# Side-chain swaps in a minibinder for MOTHER of FT and TFL1

The target was Protein MOTHER of FT and TFL1, from Mesangiospermae.

Target sequence: MAASVDPLVVGRVIGDVLDMFIPTANMSVYFGPKHITNGCEIKPSTAVNPPKVNISGHSDELYTLVMTDPDAPSPSEPNMREWVHWIVVDIPGGTNPSRGKEILPYMEPRPPVGIHRYILVLFRQNSPVGLMVQQPPSRANFSTRMFAGHFDLGLPVATVYFNAQKEPASRRR

Starting minibinder sequence: GLTIAQHEDLVKKFRDLKDYLLRNYEKLKDKAENGPLPDTDQEEMIKKQHLKFYKKYKGEYKKAKAALAAARAQ

Predicted structure:
Amino acid sequence: MAASVDPLVVGRVIGDVLDMFIPTANMSVYFGPKHITNGCEIKPSTAVNPPKVNISGHSDELYTLVMTDPDAPSPSEPNMREWVHWIVVDIPGGTNPSRGKEILPYMEPRPPVGIHRYILVLFRQNSPVGLMVQQPPSRANFSTRMFAGHFDLGLPVATVYFNAQKEPASRRR
Amino acid sequence: GLTIAQHEDLVKKFRDLKDYLLRNYEKLKDKAENGPLPDTDQEEMIKKQHLKFYKKYKGEYKKAKAALAAARAQ
């Protein structure tokens, strides 16, 4: 049970974006060689392309992946909460998002002000939803809760988030 | 060391967390006691999680308040 959601409570991911849940699946997320752990910092320049996401489960189960930013345009005045960055549905268990239907293409993190949380949320589907789910009319003011409710996705089965902020000007390394 | 403002931010953070968790716990308790349907096992586990984390972050809140008071006394 539940001790694994503590970073999501402390990080206010549970609260700001999601309701409390019991994790029942495993999801691993990598940007290049970097394994994403809750609250880790990611440079936007390493997140230009979609992360590698691996999802546990049996091939006859289907999953929905959502990536959102509740801190857009800034954490002090998040007037566009949530900004949705990626939606993929009908992902078979034991596979990755390339096997699903991409409803909303991946948009790289480009936080203009402050440190933003970028949350990847996994839901287990009760049935295929790819013919019913439409691209949202805007990435701004997306509600992960409302989306999950509308398509009967229930509570999350796995979640991880990272932090990103605007990078300083390039420097020699 | 933390600045006074940083201490104040931690107090606010843990106060807000514990208040959120308690508020949700009470809402879920009311639903279970007065709602039309009994709680499922998952709903009961979720309710218990709220209480567990409430107690944890109430403790963190008290510690943050004490640390702020100590910092202000210096």

All structures and binding effects described here were predicted by computation, and none was measured in a laboratory.

## The middle of helix 2

The first candidate carried Gln49Leu, in helix 2 of the binder, where the glutamine had rested against the target's Ala2, Met20 and Ile22. The swap seemed to help predicted binding greatly, and this candidate became the working design.

In that model Leu49 lay against target Met20 alone. Because the surrounding target side chains were nonpolar, a likely explanation was that leucine suited them better than an amide, which gives up favorable interactions with water when buried.

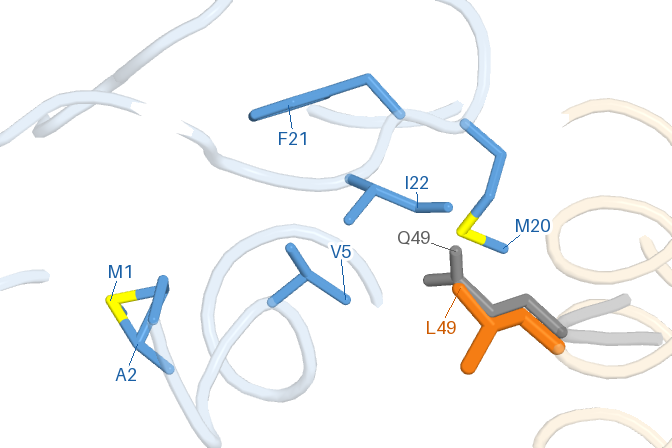
Gln49Leu, with the old side chain in gray, the new one in orange, and target residues including Ala2, Met20 and Ile22 in blue. Each close-up shows one of several predicted models, with close polar atoms joined by dashes; the text counts only contacts that most of the models share.

## Around target Arg12, Asp6 and Ile22

Asp16Glu lengthened an acidic side chain on binder helix 1 that had only grazed target Arg12. With this swap, the binder's modelled hold on the target loosened sharply, and Asp16 was retained.

Glu16 nevertheless lay against Arg12 and formed a salt bridge with it, so the contacts did not explain the loss. An attractive charge pair in a model was no guarantee of a better design.

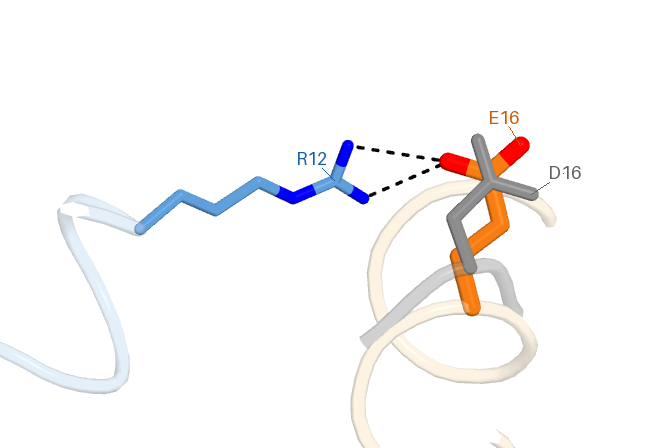
Asp16Glu on the binder, beside target Arg12.

On helix 2, Tyr57Trp replaced a tyrosine that hydrogen-bonded to target Asp6 and leaned on target Val9 and Val10. The swap lowered the computed affinity by a wide margin, and the working design kept its tyrosine.

No reliable bound arrangement emerged for this candidate. Tyrosine probably suited the site by offering both a ring for the valines and a hydroxyl for the aspartate. Tryptophan is bulkier and holds its hydrogen-bond donor in a different place.

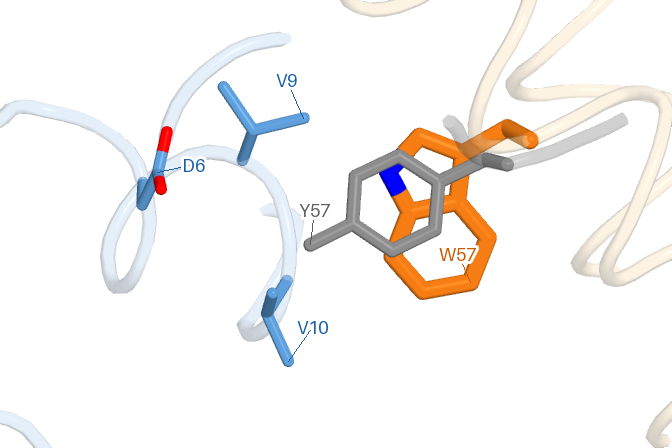
Tyr57Trp, shown with target Asp6, Val9 and Val10.

Gln42Arg put a positive charge earlier in helix 2, where the glutamine made slight contact with target Ile22. In the prediction, this appeared to hurt binding badly, and it was not carried forward.

The binder could no longer be placed on the target with confidence. A long, charged side chain may have been hard to accommodate beside the nonpolar isoleucine, but the faint original contact left the cause uncertain.

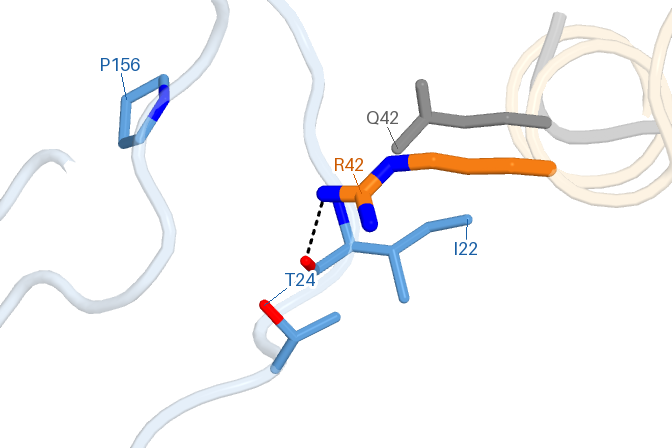
Gln42Arg, shown with target Ile22, Thr24 and Pro156.

## The surface around target Val9 and Val10

Leu17Ile changed the shape of a helix 1 side chain that sat against target Val9 and Arg12. With isoleucine there, the predicted hold tightened, and this candidate became the working design, now carrying Leu49 and Ile17.

Ile17 contacted target Val10 and Arg12, while the neighboring binder residue Asp16 gained a salt bridge to Arg12. Isoleucine branches closer to the backbone than leucine does, which may have improved the local fit while keeping the position nonpolar.

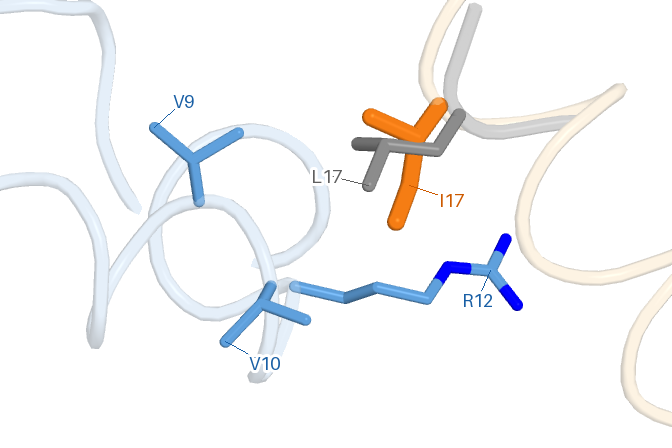
Leu17Ile, shown with target Val9, Val10 and Arg12.

One turn further along helix 1, Leu21Gly removed a side chain that lightly brushed target Val9 and Met20. The swap reduced the expected affinity, so Leu21 stayed.

Gly21 had no lasting contact with the target, and the effects reached helix 2. Binder Tyr57 lost its hydrogen bond to target Asp6 and its contact with Val9, while binder Leu49 traded target Ala2 for Ile22. The leucine may have helped position the helices, and glycine's flexibility may also have weakened helix 1.

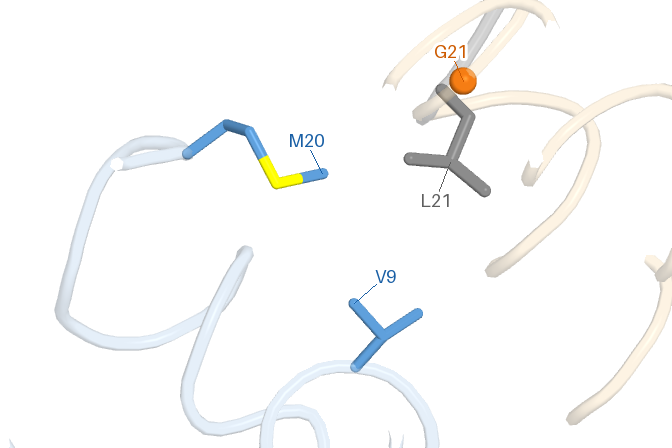
Leu21Gly, shown with target Val9 and Met20.

Phe53Val shrank a helix 2 residue whose ring lay across target Val5, Asp6, Val9 and Met20. This seemed to do severe harm to predicted binding, and the working design kept Phe53.

The modelling gave no trustworthy placement for the candidate. Valine is also hydrophobic, but it probably could not reach across the patch that the ring had covered, and it is less favorable in a helix.

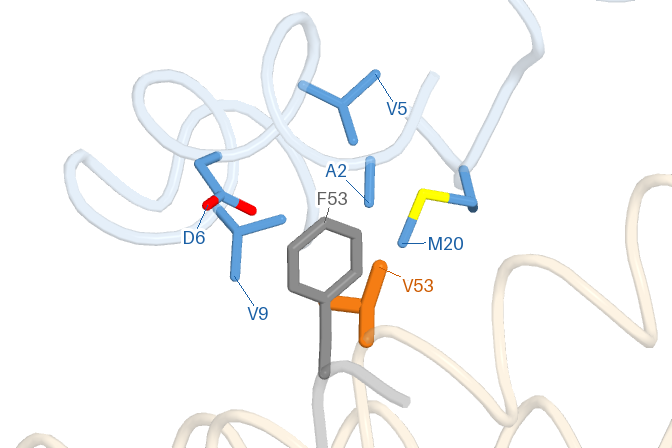
Phe53Val, shown with target Ala2, Val5, Asp6, Val9 and Met20.

Leu10Asn introduced a polar side chain early in helix 1, where the leucine had no persistent contact with the target. The modelled hold was essentially unchanged, and the swap was not adopted.

Asn10 did not engage the target either. Nearby, binder Lys13 lost both its packing against target Val10 and its hydrogen bond to that residue's backbone, which suggested that those interactions were dispensable in this setting.

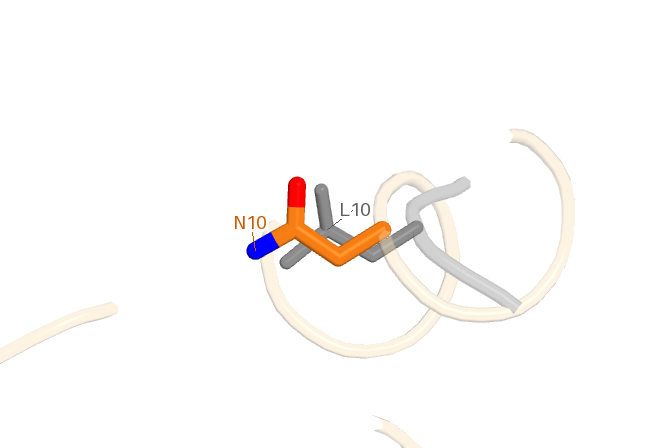
Leu10Asn on the binder, with no target residue near enough to be drawn.

## Facing target Ala2 and Met20

Lys52Tyr placed an aromatic ring on helix 2, where the lysine had only just reached target Ala2. The swap raised the computed affinity, and Tyr52 joined Leu49 and Ile17 in the working design.

Tyr52 settled against Ala2, and binder Met45 gained contact with target Met1. The broad ring plausibly gave the target's N-terminal end a better surface to rest on than a flexible, charged lysine had.

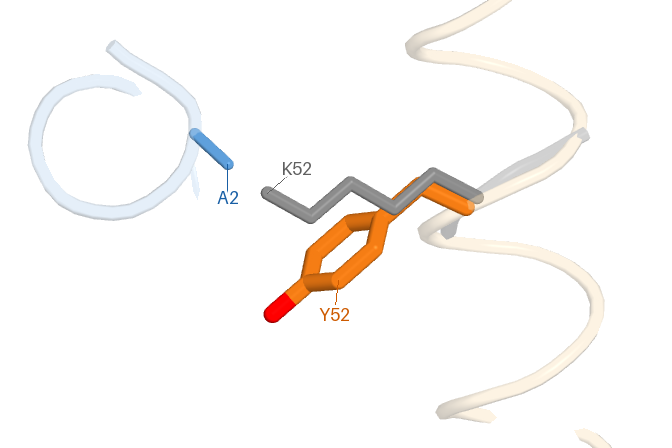
Lys52Tyr, shown with target Ala2.

His50Glu, also on helix 2, replaced a ring that lay against target Met20 with an acidic side chain. Predicted binding appeared to suffer heavily, and His50 was retained.

Glu50 made no stable contact with the target, and the binder shifted its position. A carboxylate was probably a poor partner for the methionine, which the binder's Ile46, Leu49 and Phe53 had also helped to cover.

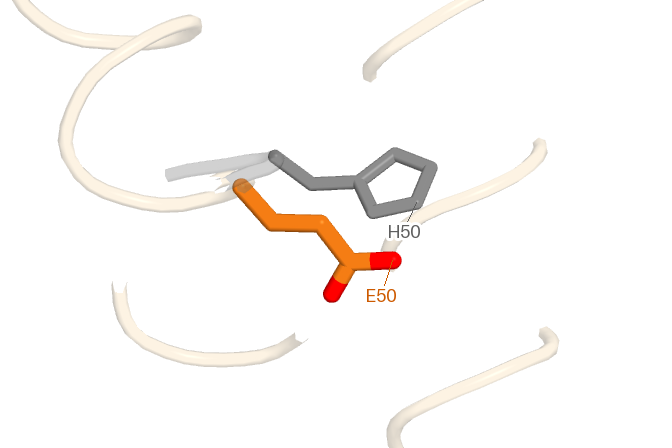
His50Glu, with the old binder overlaid on the new pose and no target residue near enough to be drawn.

## Helix 1 beside target Arg12 and Gly15

Asp16Trp revisited binder position 16, where the aspartate by now lay against target Arg12 and formed a salt bridge with it. With tryptophan there, the predicted hold stayed about the same, and the working design kept Asp16.

Trp16 gave up the salt bridge but covered target Arg12 and Gly15, so the added packing may have offset the lost charge pair. The position evidently had room for a large residue, making size alone an unlikely reason for the glutamate result, although glutamate had been tried in an earlier working design.

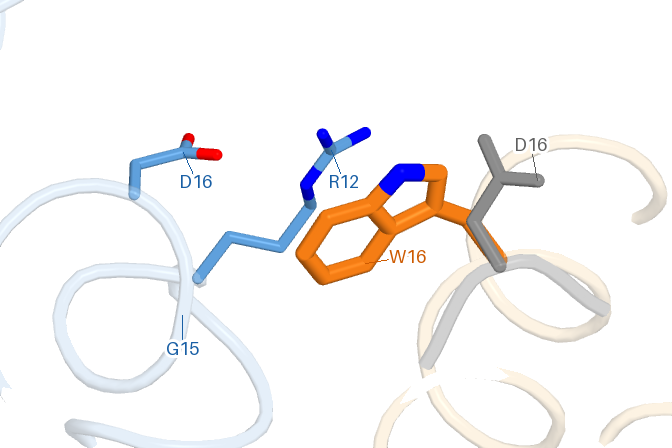
Binder swap Asp16Trp, shown with the target's Arg12, Gly15 and its own Asp16.

Tyr20Lys exchanged a helix 1 ring that rested on target Gly15 for a flexible, positively charged chain. It cut the expected affinity steeply and was set aside.

No dependable model of the complex was obtained. Glycine leaves the backbone exposed, and a flat ring can lie closely over such a spot, which lysine probably could not do. Repulsion from the nearby target Arg145 was another possibility.

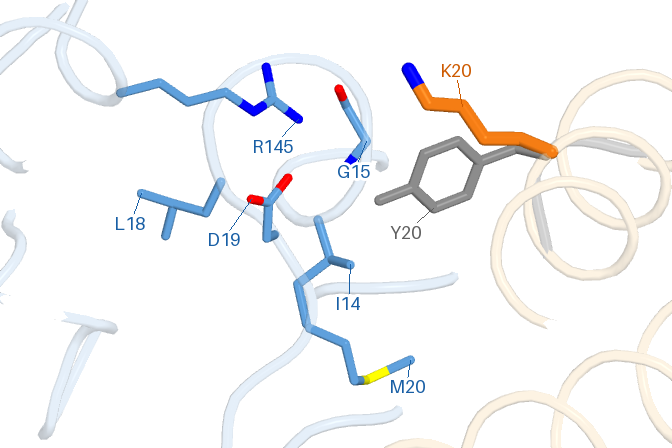
Tyr20Lys, with the variant overlaid on the earlier design's pose and target residues including Gly15, Asp19 and Arg145.

## Helix 2 beside target Met1 and Ile22

Met45Gly removed a helix 2 side chain that touched target Met1 and Ile22. It seemed to matter little for predicted binding, and the working design was left as it stood.

Gly45 kept only a glancing contact with Ile22. The methionine's packing apparently contributed little, so being in contact with the target did not make a residue essential.

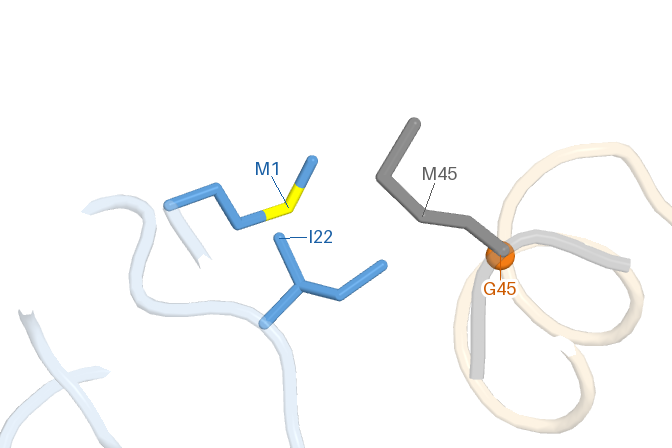
Met45Gly, shown with target Met1 and Ile22.

Met45Glu replaced the same methionine, beside target Met1 and Ile22, with a negative charge. The computed hold was roughly unchanged, and Met45 again remained.

Glu45 still lay against Ile22 but no longer against Met1. Together with the glycine candidate, this suggested a tolerant edge position, where a charged tip could perhaps remain in water.

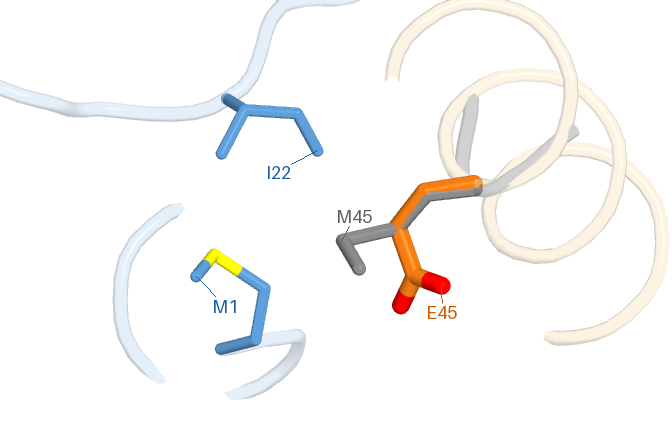
Met45Glu, shown with target Met1 and Ile22.

## Helix 1 over target Val10

Phe14Trp enlarged a helix 1 ring that had skimmed target Val10. The swap left the predicted affinity about where it was and was not taken up.

Trp14 made fuller contact with Val10, while binder Met45 lost its contact with target Met1. Since position 45 had been so tolerant, the simplest reading was that neither change counted for much.

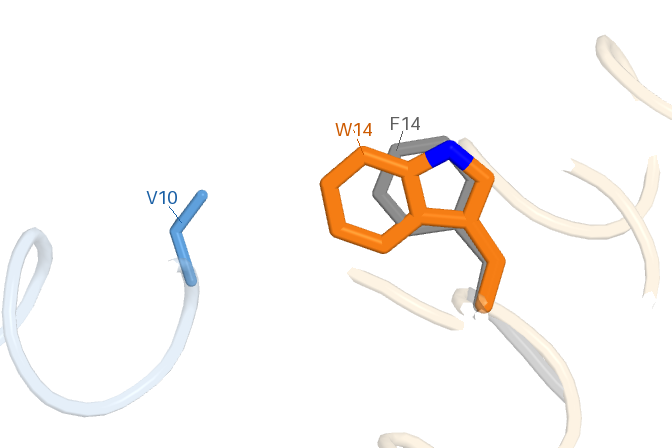
Phe14Trp, shown with target Val10.

Ile17Glu put an acid where the binder's isoleucine fitted against target Val10 and Arg12. This appeared to damage modelled binding greatly, and Ile17 was kept.

Glu17 touched target Val9 and formed a salt bridge with Arg12. However, binder Lys13 and Tyr57 both lost their packing against target Val10, and Tyr57 lost its hydrogen bond to target Asp6. A charge beside the valines probably disturbed a nonpolar patch that leucine had served adequately and isoleucine better.

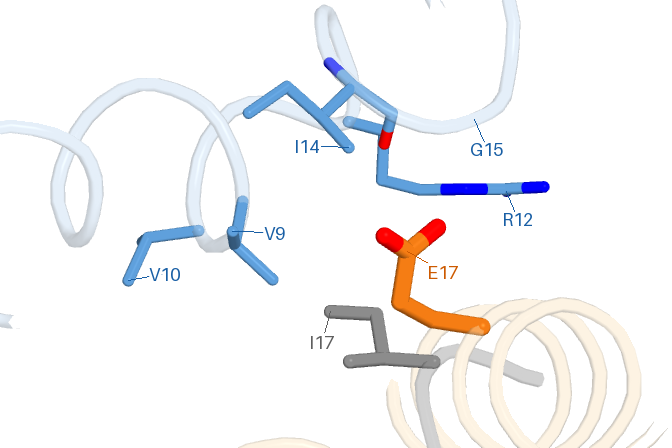
Ile17Glu, shown with target residues including Val9, Val10 and Arg12.

## The interface as a whole

The best design of the series combined Gln49Leu, Leu17Ile and Lys52Tyr. Its predicted binding ranked far above that of the starting design, and its interface was modelled with confidence.

Final sequence: GLTIAQHEDLVKKFRDIKDYLLRNYEKLKDKAENGPLPDTDQEEMIKKLHLYFYKKYKGEYKKAKAALAAARAQ

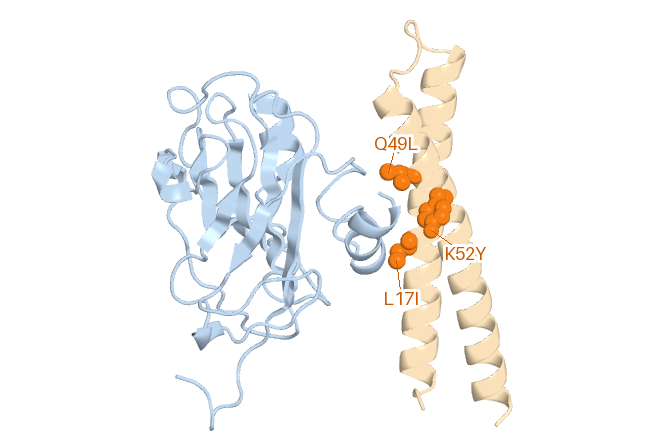
The whole final complex, with the target in pale blue, the binder in pale orange and the side chains that differ from the start as orange spheres.

The predictions favored a binder that covered the target's Ala2, Val5, Val9, Val10 and Met20 with well-fitted, largely nonpolar side chains. On helix 2, that meant leucine at 49, histidine rather than an acid at 50, aromatic rings at 52 and 53, and a tyrosine at 57 able to hydrogen-bond to target Asp6. On helix 1, they favored isoleucine at 17, a ring at 20 over target Gly15, and leucine rather than glycine at 21. Binder Ile46 and the salt bridge from binder Lys56 to target Asp6 also belonged to the interface, but neither was varied.

Binder positions 10, 14 and 45 tolerated the swaps tried, and position 16 accepted aspartate or tryptophan. The predictions disfavored glutamate at 16, 17 or 50, lysine at 20, arginine at 42, valine at 53 and tryptophan at 57. Above all, they favored preserving the fit over the target's nonpolar patch, and a new salt bridge to target Arg12 did not make up for disturbing it.